# Recognition of a VRR-NUC domain-containing protein by a minibinder

The target was a VRR-NUC domain-containing protein.

Target sequence: MTELSEQQIQNKIIRDARNIPYKGRTLSDYIVHVPNGGKRSQRVGKAMQYGGVKRGYPDLVIDIARGGFHGLRIEIKKPDDGTVSPHQVERLQMLTDEGYRAVVTEGYQETMDEILNYLSLWP

Starting binder sequence: MSPEERLIANFRANFESGRMTKQQSLSLLEAGLAILMLSDEEPPSFKRRVGAQFDELMREVREAQ

Predicted structure:
Amino acid sequence: MTELSEQQIQNKIIRDARNIPYKGRTLSDYIVHVPNGGKRSQRVGKAMQYGGVKRGYPDLVIDIARGGFHGLRIEIKKPDDGTVSPHQVERLQMLTDEGYRAVVTEGYQETMDEILNYLSLWP
Amino acid sequence: MSPEERLIANFRANFESGRMTKQQSLSLLEAGLAILMLSDEEPPSFKRRVGAQFDELMREVREAQ
């Protein structure tokens, strides 16, 4: 059996969200993937940081308000092999302090379960 | 209460709160059901059981005043 990479997990979530009707659009219209990965030269990486790219920002942004939260932010990890960096921990805490639901999930199913549970919170 | 029963109870409470229109409630339930049905890790019997609960709740929402 082949285990999905973090990128493959993210791609599957976005693809599947395109098929979920929501408010006359699709759920994918409310989910933003933040491009945090990939190899870059040190110079390109520094230019991106100068332009406002933040180390450790969560992989998924869900722009739906529920349960008193301003939105949902998810850092996705591979099951049993993912590491949450200090930058990721710091960013999740900053978002939580500002009233976002900010969480770490392991794998596709846990991420989809989190989205479903979040949508079930009161409006 | 099982996790799926808790989930259905949450959606029902959202509708009964009066803070959402029927259309908003149905849209939310449709999205929730679609997410549930995409699971590869849940057995078909679980999906049928929970799906039936979602369908019944959607019927109740359509018939409410």
């Amino acid at each position: 059996m082949t285990e999905l990479s973090e990128q493959q997990i993210q791609n599957k979530i976005i693809r599947d969200a395109r098929n979920i009707p929501y408010k006359g659009r699709t759920l994918s219209d409310y989910i933003v993937h933040v491009p945090n990965g990939g190899k870059r030269s040190q110079r390109v990486g520094k230019a991106m940081q100068y332009g406002g790219v933040k180390r450790g920002y969560p992989d998924l942004v869900i722009d739906i308000a529920r349960g008193g939260f301003h939105g949902l932010r998810i850092e996705i990890k591979k099951p049993d092999d993912g590491t949450v960096s200090p930058h990721q921990v710091e960013r999740l805490q900053m978002l939580t302090d500002e009233g976002y639901r900010a969480v770490v999930t392991e794998g596709y199913q846990e991420t989809m379960d989190e989205i479903l549970n979040y949508l079930s919170l009161w409006p | 209460m099982s996790p799926e029963e808790r989930l259905i109870a949450n959606f029902r409470a959202n509708f009964e709160s009066g803070r959402m229109t029927k259309q908003q409630s149905l849209s939310l339930l449709e999205a929730g059901l679609a997410i549930l049905m995409l699971s590869d890790e849940e057995p078909p019997s679980f999906k049928r059981r929970v799906g039936a609960q979602f369908d019944e709740l959607m019927r109740e929402v359509r018939e409410a005043q």

All structures and binding outcomes described here were computed, and none was measured.

## Along the binder's helices

Trial 1 made N14Q in the starting design, which served as the initial reference. Binder Asn14, in the first helix, hydrogen-bonded to the backbone of target Ser120, Leu121 and Trp122 and rested against Pro123. In silico, the variant's affinity declined relative to the reference. It could not be placed reliably on the target, but glutamine's extra methylene may have carried the amide past its backbone partners.

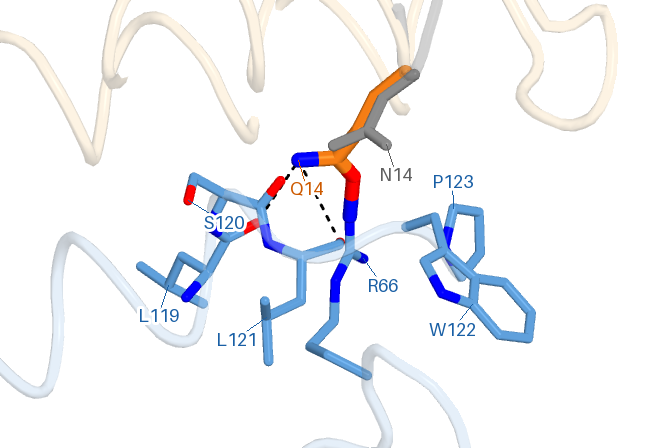
N14Q near target Ser120, Leu121, Trp122 and Pro123, with the old side chain gray, the new one orange and target residues blue. These views use one predicted model apiece and draw its polar contacts as dashes; the text follows the consensus of the predictions, so the two can differ.

Trial 2 combined S27Q, L28Y and L38M in the second helix. Binder Ser27 hydrogen-bonded to the backbone of target Lys23, while the leucines at 28 and 38 met target Leu119 and the Asp16/Ile20 pair, respectively. Our model estimated that the combination diminished binding. No dependable bound structure emerged, and the loss could not be assigned to any one substitution.

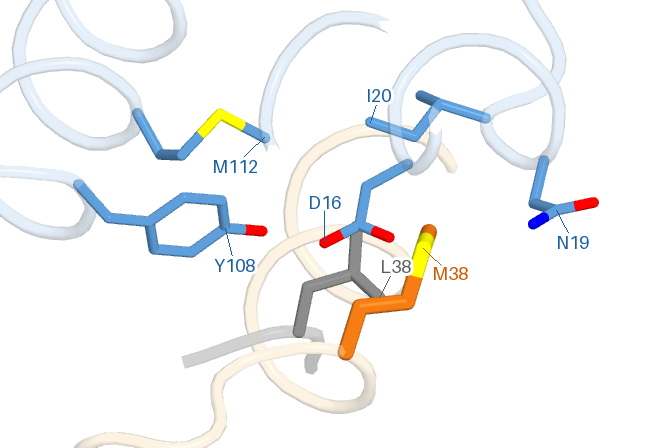
L38M beside target Asp16, Asn19 and Ile20.

Trial 3 made I35L in the second helix, where binder Ile35 lay against the hydrophobic target residues Leu27, Met112 and Leu116. Given this substitution, the binder was predicted to bind worse. Its placement was uncertain, but since the two side chains are isomers, the patch probably distinguished them by shape.

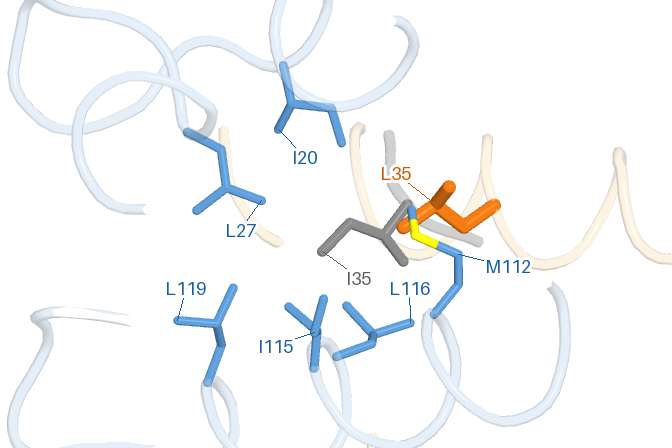
I35L among target Ile20, Leu27, Met112 and Leu116.

Trial 4 joined N10Y, N14S and E41Q. In the first helix, binder Asn10 hydrogen-bonded to target Ser120 and binder Asn14 to the neighboring backbone; the binder's loop residue Glu41 touched target Gln109. Together, the changes greatly decreased predicted affinity and left no trustworthy pose. Removing both asparagine amides plausibly undid their hydrogen bonds, although the individual effects were not separated.

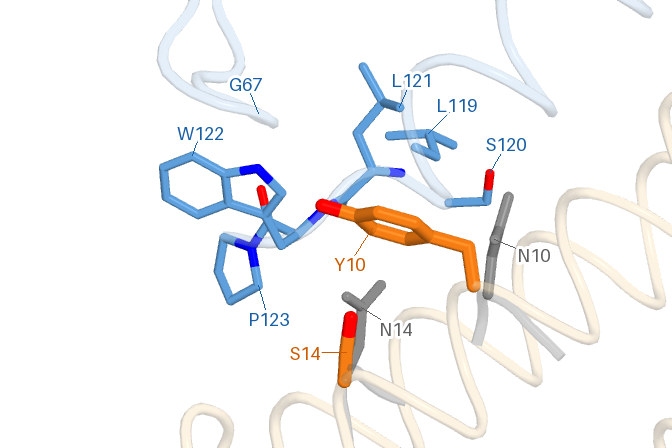
N10Y and N14S near target Ser120 to Pro123, with the variant laid onto the earlier design's pose.

Trial 5 introduced E30L in the second helix, where binder Glu30 leaned on target Pro21. Computed affinity fell far below that of the reference. The complex could not be modelled with confidence, and the original contact did not explain so large a loss.

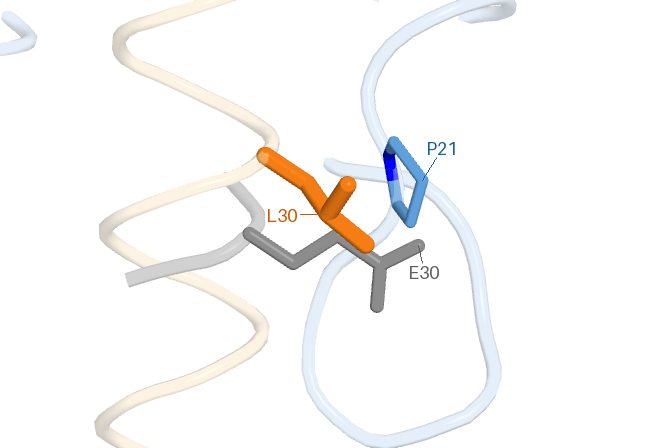
E30L next to target Pro21.

## Target Lys23 and the C-terminal helix

Trial 6 combined R19W, S27V and L28Y. The binder's loop residue Arg19 grazed target Trp122 and Pro123, its Ser27 bonded to the backbone of target Lys23, and its Leu28 met target Leu119. The model estimated that binding was greatly diminished, and offered no reliable geometry. Valine could not have kept serine's side-chain hydrogen bond, but either new aromatic ring might also have been responsible.

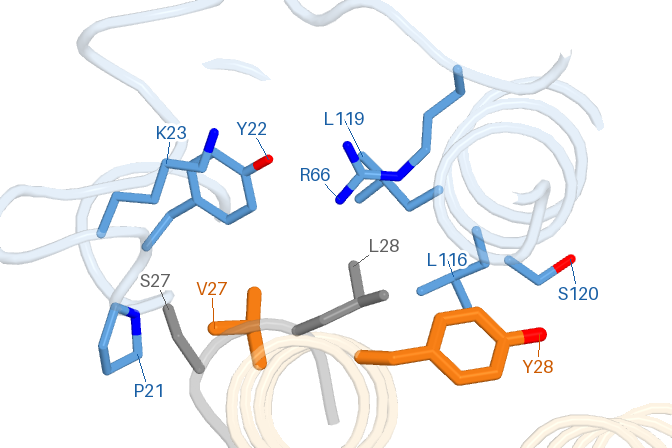
L28Y and S27V near target Tyr22, Lys23, Arg66 and Leu119.

Trial 7 made S27D alone, replacing the binder serine that bonded to the backbone of target Lys23. With aspartate there, the binder was expected to bind better, and it became the reference. Binder Asp27 lay against target Tyr22 and Lys23 without the original hydrogen bond. A negative charge near the lysine may have helped, although no salt bridge was seen.

Other contacts also changed. Binder Pro3 and Glu4 approached target Asp113, and binder Gln24 reached target Pro123. Binder Phe11, Asn14 and Ile35 lost their respective contacts with target Leu116, Leu121 and Leu27.

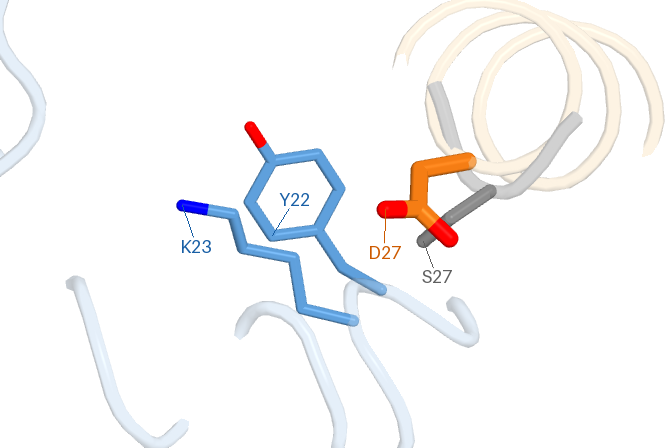
S27D beside target Tyr22 and Lys23.

Trial 8 applied N10Q to the new reference, lengthening the first-helix amide that hydrogen-bonded to target Ser120. The change decreased predicted affinity. Binder Gln10 kept the bond, but binder Pro3 parted from target Asp113, and binder Met20 and Gln24 from target Pro123. Accommodating the longer side chain may have loosened the fit elsewhere.

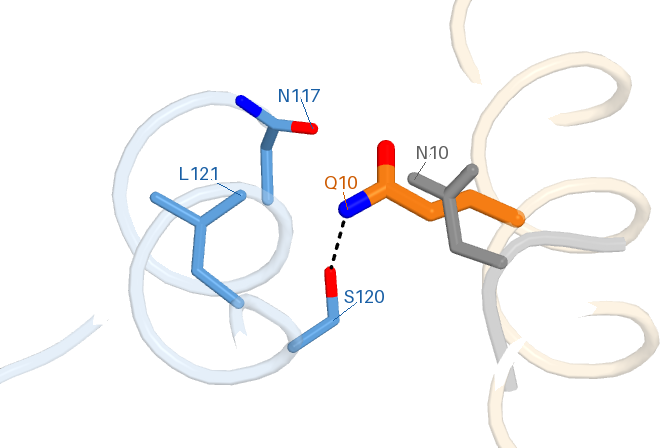
N10Q near target Asn117, Ser120 and Leu121.

Trial 9 made P3A at the beginning of the first helix, where binder Pro3 touched target Asp113. In silico, affinity improved, and this variant, carrying S27D and P3A, became the reference. Alanine met the same target residue, so the contacts did not explain the gain. A smaller residue may simply have sat more comfortably there.

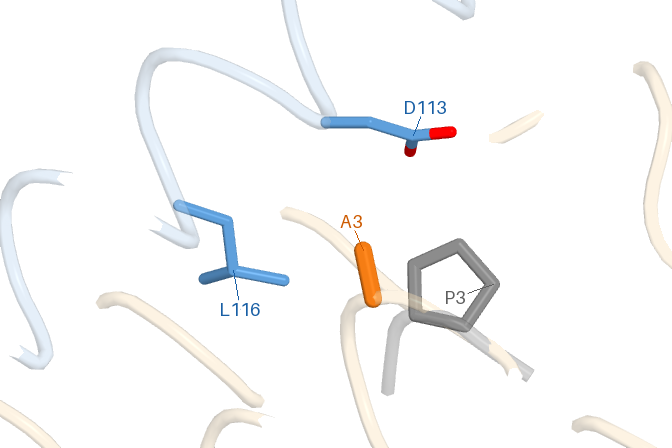
P3A beside target Asp113 and Leu116.

## Binder position 28 and its surroundings

Trial 10 tested L28T in the second helix, where binder Leu28 lay against target Leu119 and Ser120. Our model estimated that binding was essentially unchanged, and the reference was kept. Threonine still touched target Leu119 and added a hydrogen bond to target Arg66, while some first-helix contacts rearranged. The polar bond may have compensated for the smaller hydrophobic surface.

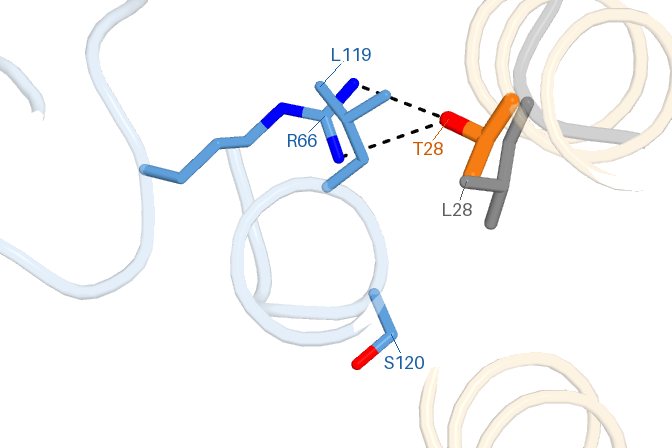
L28T among target Arg66, Leu119 and Ser120.

Trial 11 combined L28M, at that same leucine, with S39T and E41H in the loop after the second helix. Binder Ser39 hydrogen-bonded to target Gln109, which binder Glu41 also touched. So altered, the binder was predicted to bind far worse. Its Met28 met target Arg66 in place of Leu119 and Ser120, its Thr39 scarcely reached target Gln109, and its His41 bonded to that glutamine instead. The replacement bond apparently did not offset the other changes, whose separate costs remained unknown.

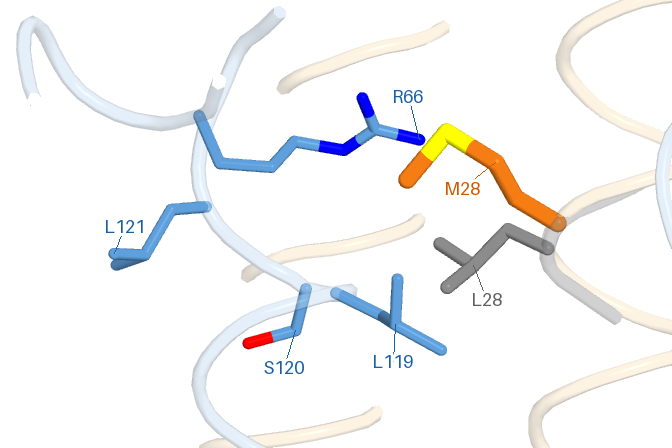
L28M near target Arg66, Leu119, Ser120 and Leu121.

Trial 12 placed D27T, A31L and A34T along the second helix. Binder Asp27 contacted target Tyr22 and Lys23, binder Ala31 skimmed target Ile20 to Tyr22, and binder Ala34 rested on target Ile20. The changes sharply decreased computed affinity, and no convincing bound arrangement was found. Loss of the negative charge and crowding by the larger side chains were both plausible causes.

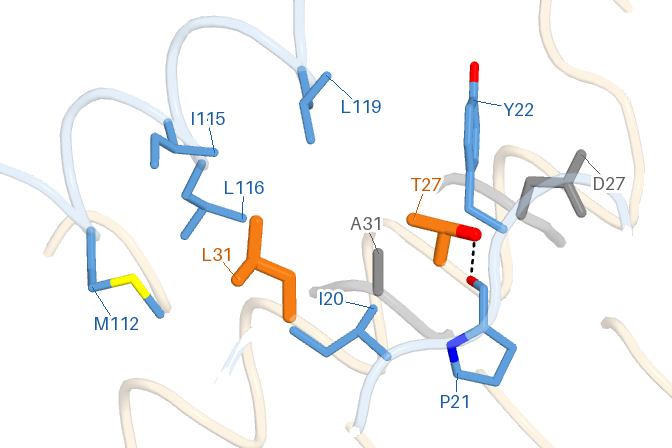
A31L and D27T with target Ile20, Pro21, Tyr22 and Leu116.

Trial 13 made R19L in the loop between the helices, where binder Arg19 only brushed target Trp122 and Pro123. Modelled affinity declined steeply relative to the reference. Leucine settled against target Pro123, but binder Ala3 lost target Asp113 and binder Glu4 lost target Leu116. The closer local contact may have come at the expense of the first helix's seating.

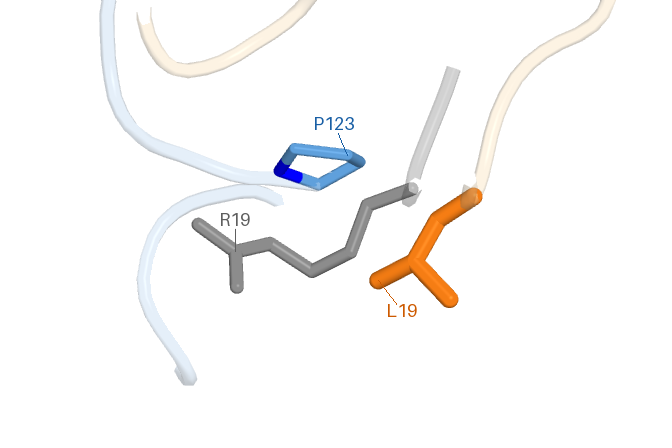
R19L beside target Pro123, with the old binder laid onto the new pose.

## The patch around target Ile20

Trial 14 introduced A34V, enlarging the second-helix alanine that rested on target Ile20. The model estimated about the same binding, and the reference stood. Valine retained target Ile20 and also reached Pro21, suggesting that the site had room for a little more bulk but gave little in return.

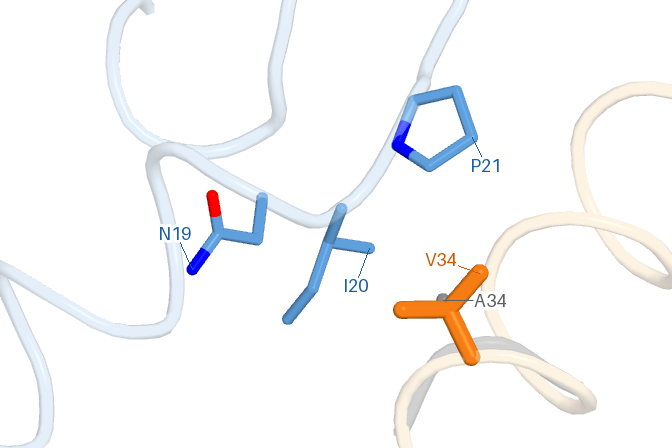
A34V near target Asn19, Ile20 and Pro21.

Trial 15 combined A3G, I35L and L38K. Binder Ala3 touched target Asp113, binder Ile35 sat against target Ile20, Met112 and Leu116, and binder Leu38 covered target Asp16 and Ile20. With these substitutions, the binder was expected to bind far worse. It shifted on the target, its Leu35 leaving target Ile20 and extending toward Tyr108 and Gln109, while its Lys38 formed a salt bridge with target Asp16. That ion pair apparently could not make up for the disturbed packing. I35L had been unfavorable alone, but the other substitutions may also have contributed.

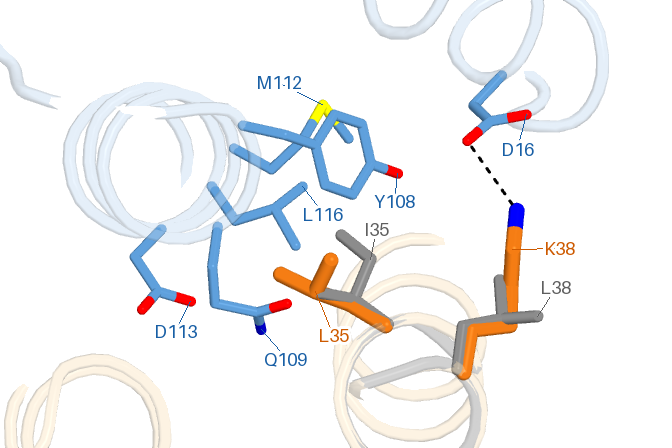
I35L and L38K near target Asp16, Tyr108, Met112 and Leu116, with the old binder laid onto the new pose.

Trial 16 made L38F alone, at the binder leucine lying over target Asp16 and Ile20. The change decreased predicted affinity. Phenylalanine kept both partners and added target Asn19, so lost contacts were not the explanation. The rigid ring perhaps fitted this surface less well than leucine.

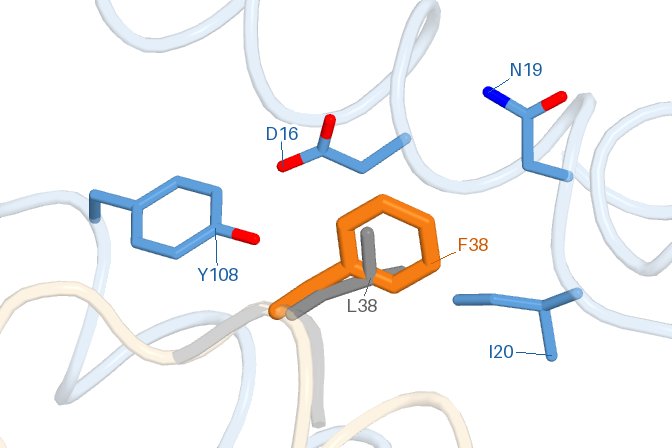
L38F beside target Asp16, Asn19, Ile20 and Tyr108.

## The binder loop facing target Gln109

Trial 17 joined D27L, I35F and S39Q. Binder Asp27 met target Tyr22 and Lys23, binder Ile35 met target Ile20, Met112 and Leu116, and binder Ser39 bonded to target Gln109. In silico, affinity dropped far below that of the reference. The new residues at 27 and 35 kept the same partners, but binder Gln39 hardly reached target Gln109. Binder Glu41 lost that glutamine too, and binder Asp40 lost a salt bridge to target Lys12. The loosened loop, the missing charge at 27 and the bulk at 35 could each have mattered.

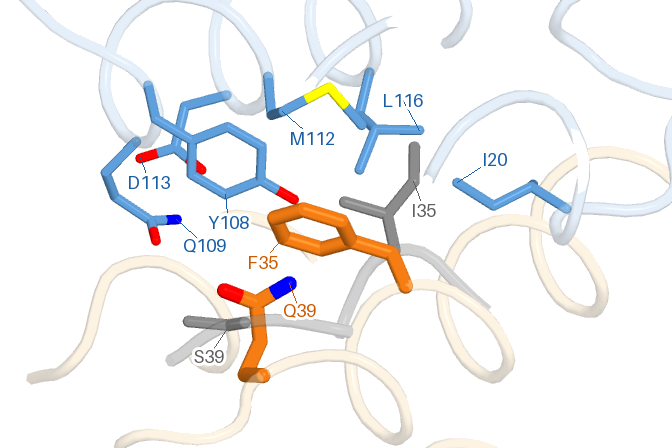
I35F and S39Q near target Ile20, Gln109, Met112 and Leu116.

Trial 18 tested E41N, where the binder's loop residue Glu41 leaned on target Gln109. Our model estimated no appreciable change in binding, and the reference was retained. Asparagine kept the contact, while binder Ser39 lost its hydrogen bond and binder Glu30 gained contact with target Pro21. Neither the charge at 41 nor the serine's bond appeared essential.

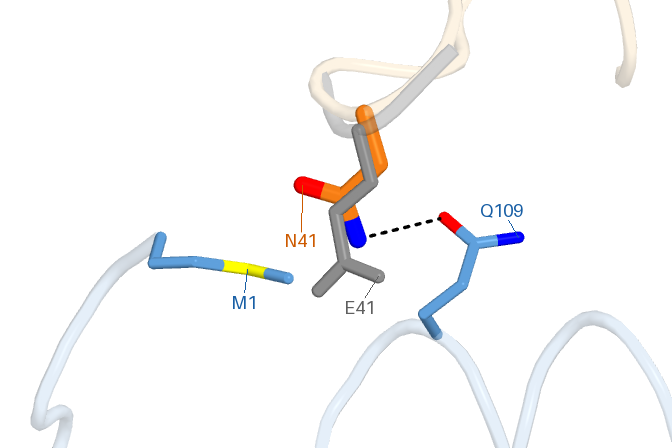
E41N beside target Met1 and Gln109.

Trial 19 combined E4P, L28T and S39L. Binder Glu4, in the first helix, touched target Leu116 and lay near the like charge of target Asp113. Binder Leu28 met target Leu119 and Ser120, and binder Ser39 bonded to target Gln109. Given these substitutions, the binder was predicted to bind far better, and it became the reference.

Binder Pro4 kept the contact with target Leu116, and binder Thr28 hydrogen-bonded to target Arg66. Binder Leu39 lay against target Gln109 and Met112, while binder Glu42 gained a hydrogen bond to that glutamine. Relief of charge repulsion and broader hydrophobic packing were both likely contributors. L28T alone had been neutral, but the shares of the substitutions in this combination were not resolved.

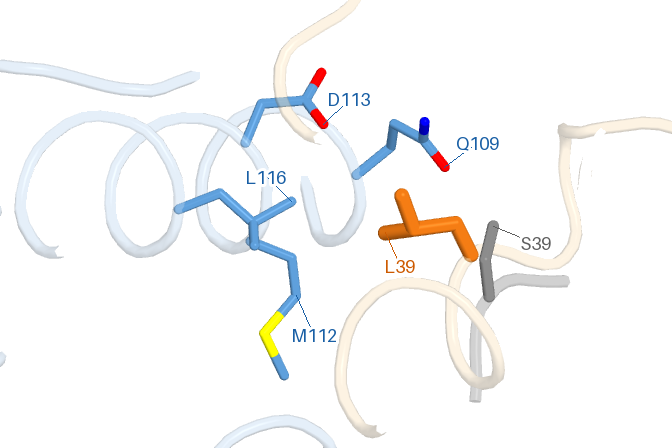
S39L near target Gln109, Met112, Asp113 and Leu116.

## The whole interface

The best design overall was that of trial 19, which carried P3A, E4P, S27D, L28T and S39L. It was predicted to bind far better than the starting design, and its interface was modelled with confidence.

Final binder sequence: MSAPERLIANFRANFESGRMTKQQSLDTLEAGLAILMLLDEEPPSFKRRVGAQFDELMREVREAQ

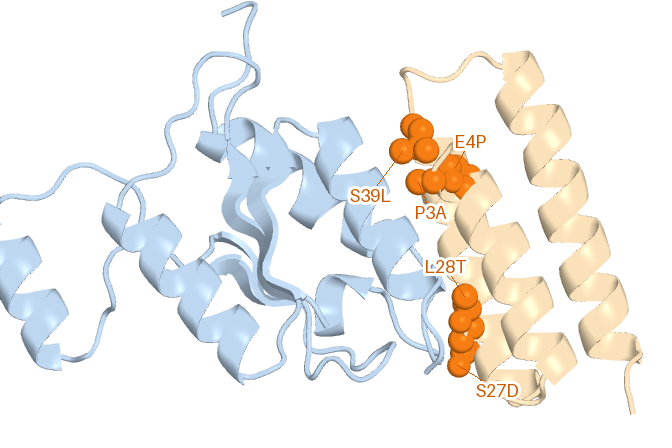
The final complex, with the target pale blue, the binder pale orange and side chains that differ from the start shown as orange spheres.

The predictions favored a binder that covered target Ile20, Met112, Leu116 and Leu119 with aliphatic side chains: leucine at 7 and 38, isoleucine at 35, and alanine or valine at 34. Beside this core, they favored asparagines at 10 and 14 to hydrogen-bond with target Ser120, aspartate at 27 next to target Lys23, and alanine at 3. Proline at 4, threonine at 28 and leucine at 39 were favored as a set, which removed an acid near target Asp113, supplied a partner for target Arg66 and extended the packing on target Met112. Binder position 41 accepted glutamate or asparagine.

The predictions argued against lengthening the asparagines at 10 and 14, changing the branching at 35, or placing phenylalanine at 38. They also strongly disfavored leucine in place of binder Arg19 or Glu30, charged residues that were best retained even though their contacts looked slight.